# Designing a nanobody against a KfrA DNA-binding domain

The target was the KfrA N-terminal DNA-binding domain-containing protein from Psychrobacter.

Target sequence (possibly one domain of the protein): MLSIEAKSKVKERVVSKAEIRFLEAFERLKSNKPEIVPKGTPVSQNNVAKETGVNPSALRSSRYPELTQKIQKWIEDHKEDVVQKSSRQMMLAQKSKNRDLREQIISLKEQRDKSLSMLVETQSEVIRLTLENQRLKSQIPVVNATRLK

Starting nanobody, numbered sequentially along the chain: QVQLQESGGGLVQAGGSLRLSCAASGHTSSIKTVGWFRQAPGKEREFVGAIIPGYRLISYADSVKDRFTISRDNAKNTVYLEMNNLKPEDTAVYYCAAKLSLLRPFFGPGSYDYWGQGTQVTVSS

All structures here were modeled, so every effect on binding is a prediction rather than a measurement.

## Design 1: Y55V, S59G, F106I

With Y55V and S59G in the nanobody's CDR2 and F106I in CDR3, predicted affinity was far lower than for the starting sequence. No reliable complex emerged. Y55 had lain against target L23, E27 and K70 and hydrogen-bonded to E27 and K30, while S59 had bonded to the target's V15 backbone and F106 had covered its I20. Valine lacks tyrosine's reach and hydroxyl, a plausible cost, though the three replacements could not be separated.

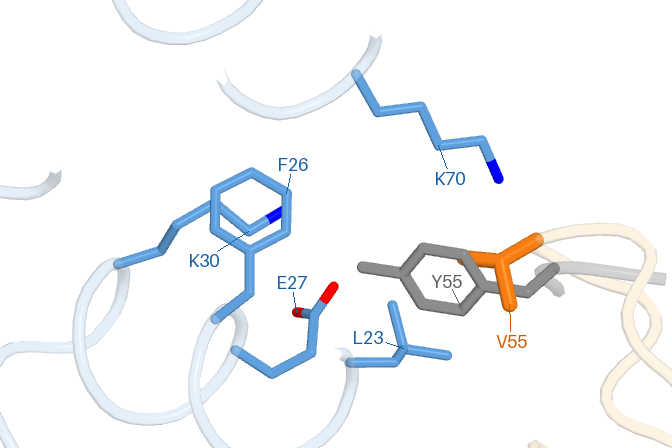
Y55V near target L23, F26, E27, K30 and K70, with the old side chain gray, the new one orange and target residues blue. In every panel, a dashed line is a polar contact in that particular model; the text counts only contacts that most of the models share.

## Design 2: Y55L, R56Y, L103Y

Combining Y55L, R56Y and L103Y sent computed binding sharply down. The model could not place this binder with confidence. Leucine could not supply the side-chain hydrogen bonds of Y55. Bulky rings also replaced R56, which had rested on target E12, and L103, which had fitted against target E27, R28 and S31.

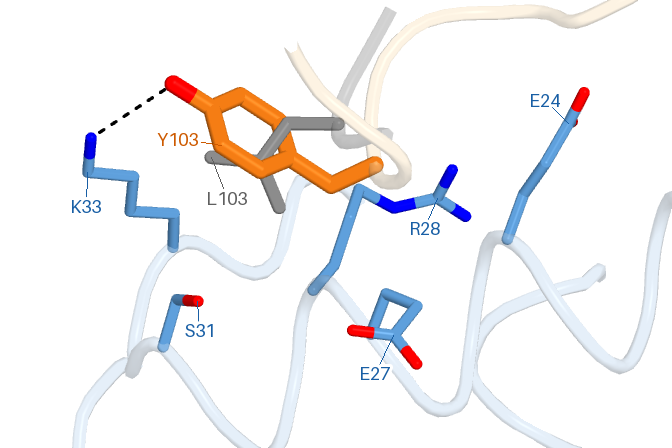
L103Y beside target E24, E27, R28, S31 and K33.

## Design 3: L57H, L103F, F106R, F107L

The design carrying L57H, L103F, F106R and F107L ranked far below the incumbent, still the starting sequence. Its docking was uncertain. Originally, L57 had leaned on target R13 and V15, and F106 and F107 had shared target I20. Polar histidine and charged arginine may have suited those greasy contacts poorly.

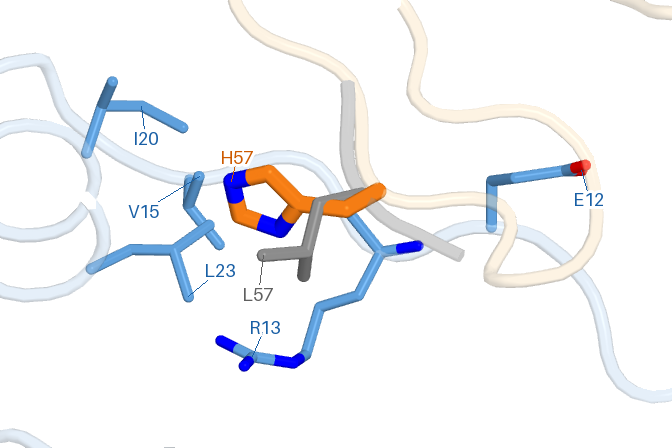
L57H, overlaid on the incumbent's pose, near target R13, V15, I20 and L23.

## Design 4: I52M, P105I, F106Q

I52M, P105I and F106Q made the nanobody much less likely to bind, by the model. No dependable pose was found. I52 had only grazed target I20 and L23, and P105 had grazed E24. Still, losing proline could have loosened CDR3, and glutamine offered target I20 less hydrophobic surface than phenylalanine had.

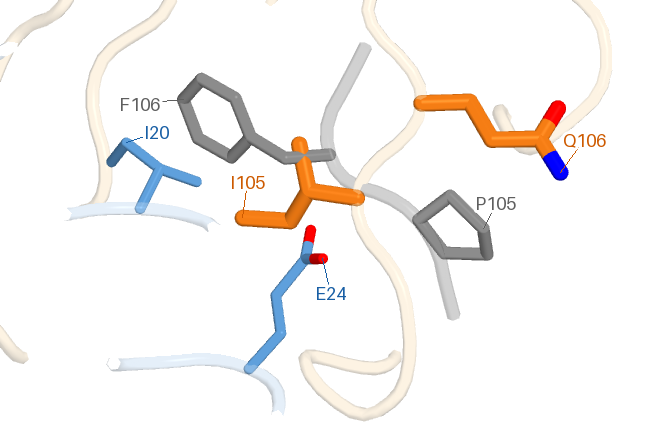
P105I and F106Q near target I20 and E24.

## Design 5: Y55F, L57R, L103K, F106W

With Y55F, L57R, L103K and F106W, the binder was predicted to bind far worse. Its position on the target was unresolved. Phenylalanine removed the hydroxyl of Y55, and tryptophan added bulk by target I20. The new positive charges at 57 and 103 replaced leucines that had touched target R13 and R28, so repulsion may have contributed.

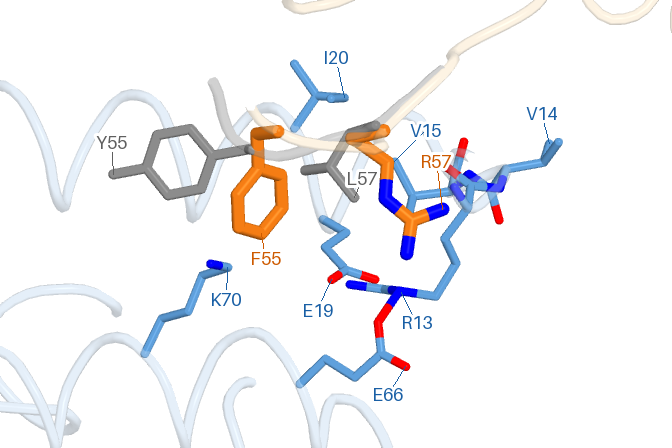
Y55F and L57R, superimposed on the incumbent's pose, near target R13, V15, I20 and K70.

## Design 6: R56K, L102N, P105Y, F107V

Computed binding fell steeply after R56K, L102N, P105Y and F107V. There was no trustworthy complex to inspect. L102 had contacted target E27, and F107 had covered K17 and I20. The replacements cut nonpolar surface at both places and removed the loop's proline, any of which might have mattered.

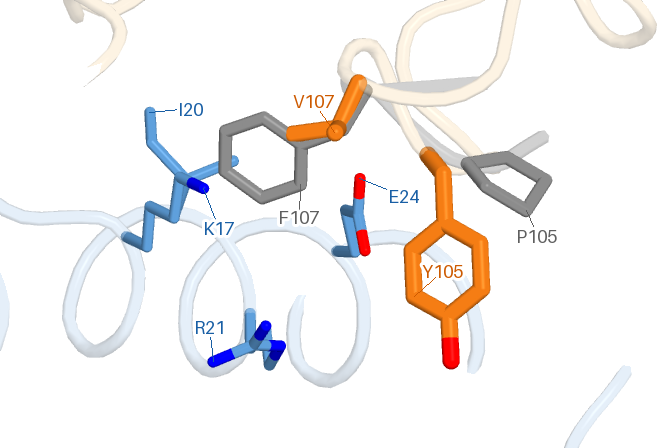
F107V and P105Y, placed on the incumbent's pose, near target K17, I20, R21 and E24.

## Design 7: R56G, L103I

The pair R56G and L103I ranked higher, and this design became the incumbent. G56 gave up arginine's contact with target E12 but kept the backbone-to-backbone hydrogen bond with R13, which needs no side chain. I103 stayed against target E27 and R28 and exchanged S31 for K33. The pose shifted, and binder Y55 lost its packing against E27. Glycine's flexibility or isoleucine's branched shape may have allowed a better fit, but neither was tested alone.

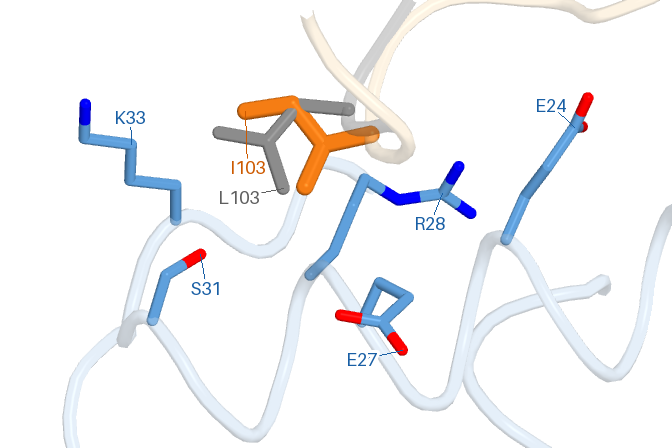
L103I among target E24, E27, R28, S31 and K33.

## Design 8: G54N, L57K, S59N

Adding G54N, L57K and S59N to the new incumbent gave much lower predicted affinity. The model settled on no convincing arrangement. G54 had merely brushed target I4. Lysine brought a positive charge to a position beside target R13, and asparagine may have been too large to reproduce the bond from S59 to the target's V15 backbone.

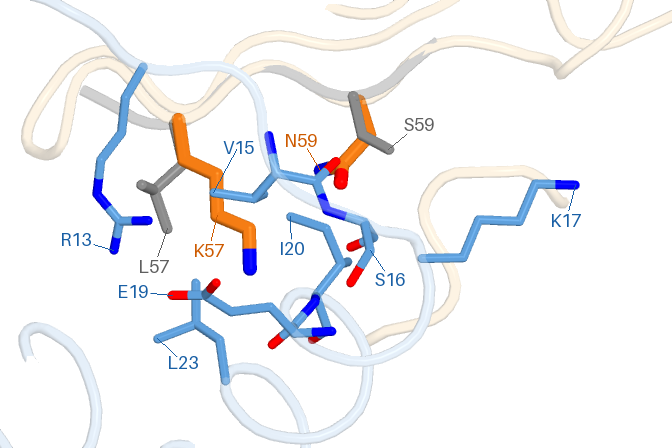
L57K and S59N, overlaid on the incumbent's pose, near target R13, V15, K17 and I20.

## Design 9: I51V, Y55F, P105H, F106I

I51V, Y55F, P105H and F106I together were predicted to bind much worse. F55 still lay against target L23 and K70 but lost the hydrogen bond to E27, and the shorter V51 only skimmed target E12. H105 made glancing contacts with E24 and E35, while I106 kept both the I20 contact and the backbone bond to E24.

Elsewhere, binder L57 reached target I20 and the I103 backbone bonded to R28. Those gains evidently did not compensate, and the missing hydroxyl at 55 was one reasonable suspect.

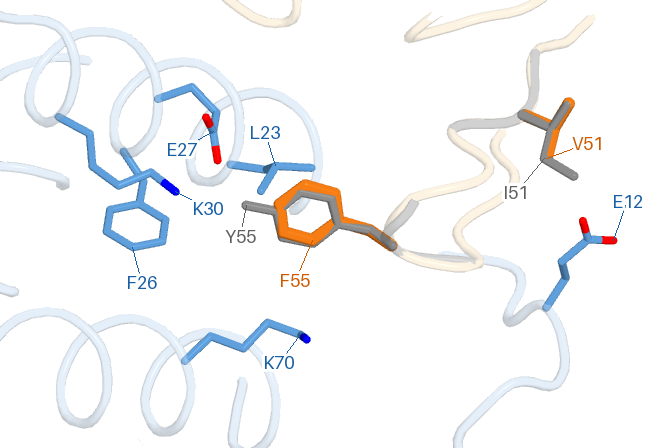
Y55F and I51V with target E12, L23, F26, E27, K30 and K70.

## Design 10: G54S, F106Y, F107Y, S111N

Computed binding went up with G54S, F106Y, F107Y and S111N, and all four were carried forward. Y106 kept target I20 and the backbone bond to E24 while adding K17, and Y107 kept only K17. Tyrosine can suit a lysine neighbor, offering a ring to its carbon chain and a polar tip to solvent. Neither S54 nor N111 touched the target consistently.

Binder I52 gained contact with I20 as S59 lost it, and the I103 backbone bonded to target R28. No single replacement could be credited.

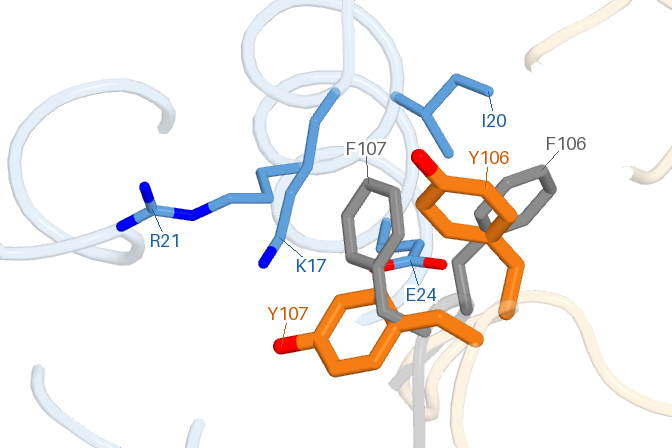
F106Y and F107Y beside target K17, I20, R21 and E24.

## Design 11: L57Q, Y106H

By the model, L57Q with Y106H was far less likely to bind than the incumbent. It yielded no credible pose. L57 had contacted target R13 and V15, and Y106 had contacted K17 and I20. Both replacements were more polar, which probably made them poorer partners for the valine and isoleucine.

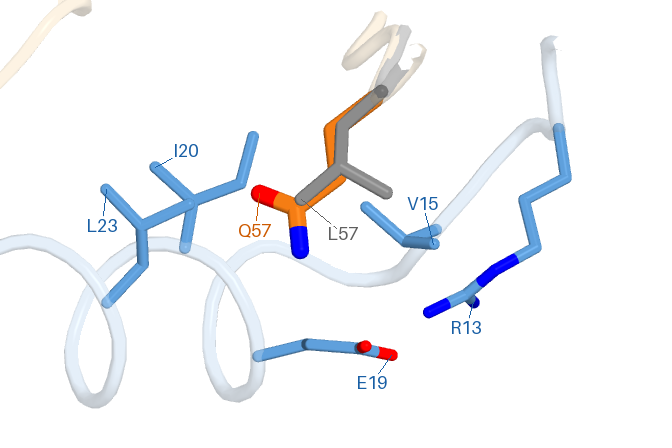
L57Q, laid over the incumbent's pose, near target R13, V15, E19, I20 and L23.

## Design 12: G56A, L57D, I103T, Y107W

A much lower ranking followed G56A, L57D, I103T and Y107W. The binding mode was left undetermined. Alanine may have constrained the backbone where G56 had bonded to target R13, and aspartate introduced charge by V15. Threonine offered less carbon than I103 had laid against target E27, R28 and K33, while tryptophan enlarged the ring next to K17.

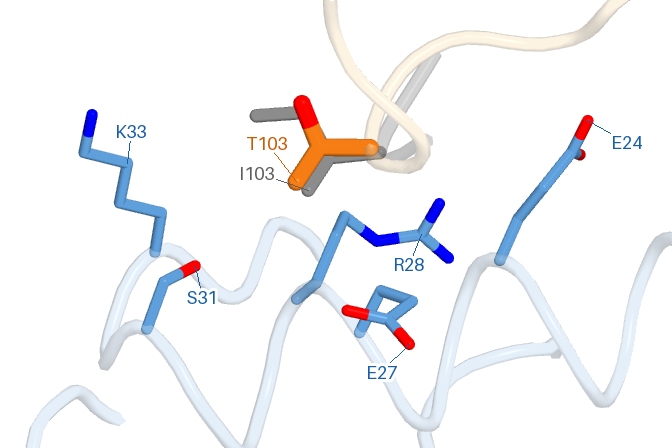
I103T, overlaid on the incumbent's pose, among target E24, E27, R28, S31 and K33.

## Design 13: I31L, L57D, L102K, Y107R

Predicted affinity was far lower with I31L, L57D, L102K and Y107R. The model could not dock this variant reliably. I31, in CDR1, had made no lasting contact. Although D57 might have paired with target R13, and K102 with E27, those opposite charges did not rescue the design. Arginine at 107 may also have been repelled by target K17.

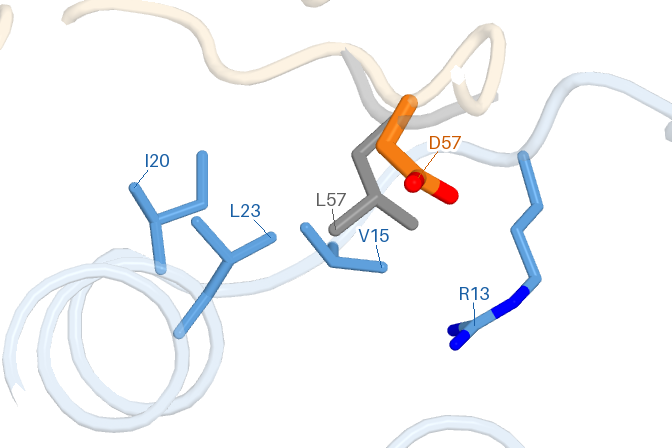
L57D, superimposed on the incumbent's pose, near target R13, V15, I20 and L23.

## Design 14: L57A, Y106I, G108E

With L57A, Y106I and G108E, the nanobody was predicted to bind better and took over as the incumbent. A57 kept target V15 and let go of R13. I106 dropped K17 but retained I20 and the backbone bond to E24, and E108 made no steady contact.

Binder I52 moved from target I20 to L23, Y55 gained L67, and S59 traded its V15 hydrogen bond for contact with I20. Smaller nonpolar side chains may have let the loops settle more snugly. Isoleucine at 106 had also appeared in designs 1 and 9, so its surroundings apparently mattered.

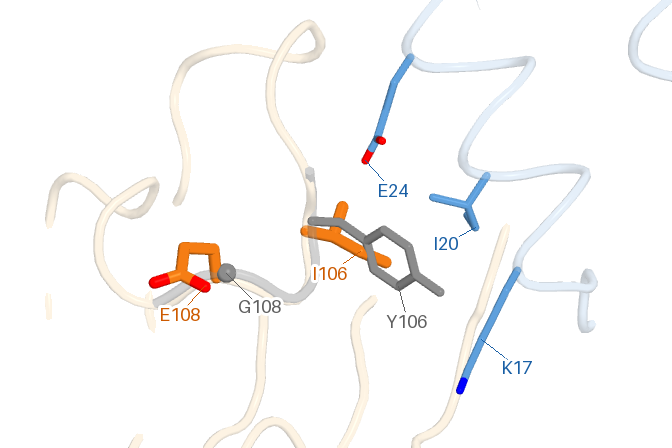
Y106I and G108E with target K17, I20 and E24.

## Design 15: I52L, S54G, I103G, I106F

The set I52L, S54G, I103G and I106F ranked far lower. No well-defined complex formed in the model. In the incumbent, I52 had touched target L23, and the S54 backbone had bonded to K70. Positions 54 and 106 merely returned to their starting residues, whereas G103 removed the whole side chain facing target E27, R28 and K33, perhaps the larger loss.

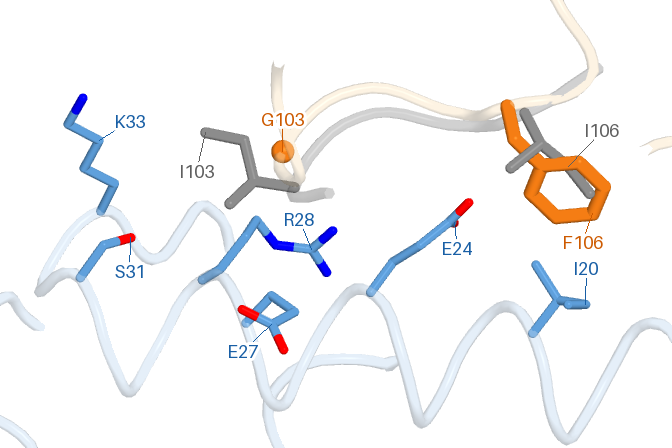
I103G and I106F, placed on the incumbent's pose, near target I20, E24, E27, R28 and K33.

## Design 16: S54T, I58M, P105L

S54T, I58M and P105L brought computed binding down a long way. The resulting pose was unreliable. S54 had bonded to target K70, and I58 to R13 and V15, all through backbone atoms, while P105 had scarcely reached E24. These contacts did not explain the drop, though altered loop shapes might have.

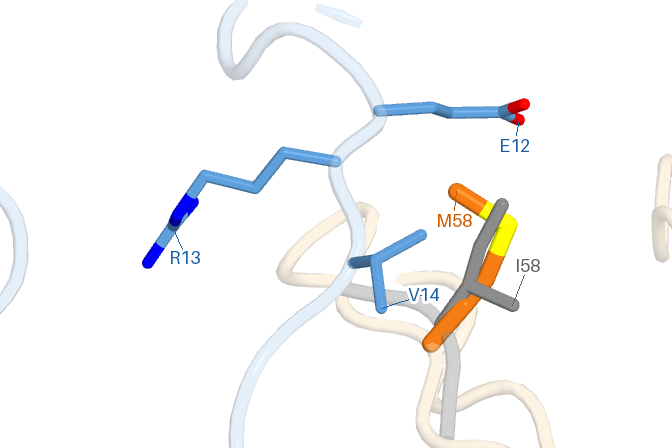
I58M beside target E12, R13 and V14.

## The resulting nanobody

Design 14 was the best overall, ranking far above the start with a confidently predicted interface. It carried G54S, R56G, L57A, L103I, F106I, F107Y, G108E and S111N.

Final sequence: QVQLQESGGGLVQAGGSLRLSCAASGHTSSIKTVGWFRQAPGKEREFVGAIIPSYGAISYADSVKDRFTISRDNAKNTVYLEMNNLKPEDTAVYYCAAKLSLIRPIYEPGNYDYWGQGTQVTVSS

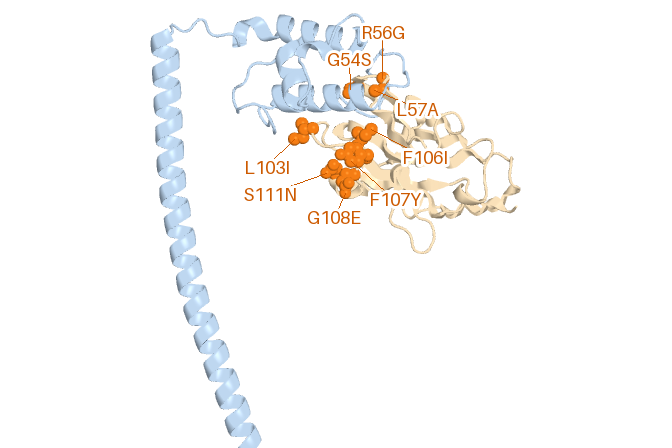
The whole final complex, with the target pale blue, the binder pale orange and side chains that differ from the start as orange spheres.

## What this target wants from a binder

The predictions favored a CDR2 that paired backbone to backbone with the target's loop, through binder G56 and I58 to target R13 and V15. They also favored tyrosine at 55, which lay against target L23, F26, E27, L67 and K70 and hydrogen-bonded to E27. Binder I52 and S59 covered target L23 and I20, and a nonpolar residue at 57, finally alanine, met V15.

In CDR3, the model preferred hydrophobic side chains along the target helix: L102 on E27, I103 on E27, R28 and nearby K33, and isoleucine or a six-membered aromatic ring at 106 on I20. The backbones of 103 and 106 bonded to R28 and E24. Modeled salt bridges joined binder D62, R72 and R104 to target K17, E12 and E35, respectively, though those binder positions were never varied.

The predictions argued against replacing Y55 or P105, putting polar or charged residues at 57, using aromatic, polar or glycine residues at 103, and placing arginine, glutamine, histidine or tryptophan at 106. Every design changed several residues at once, so these preferences remain inferences from combinations.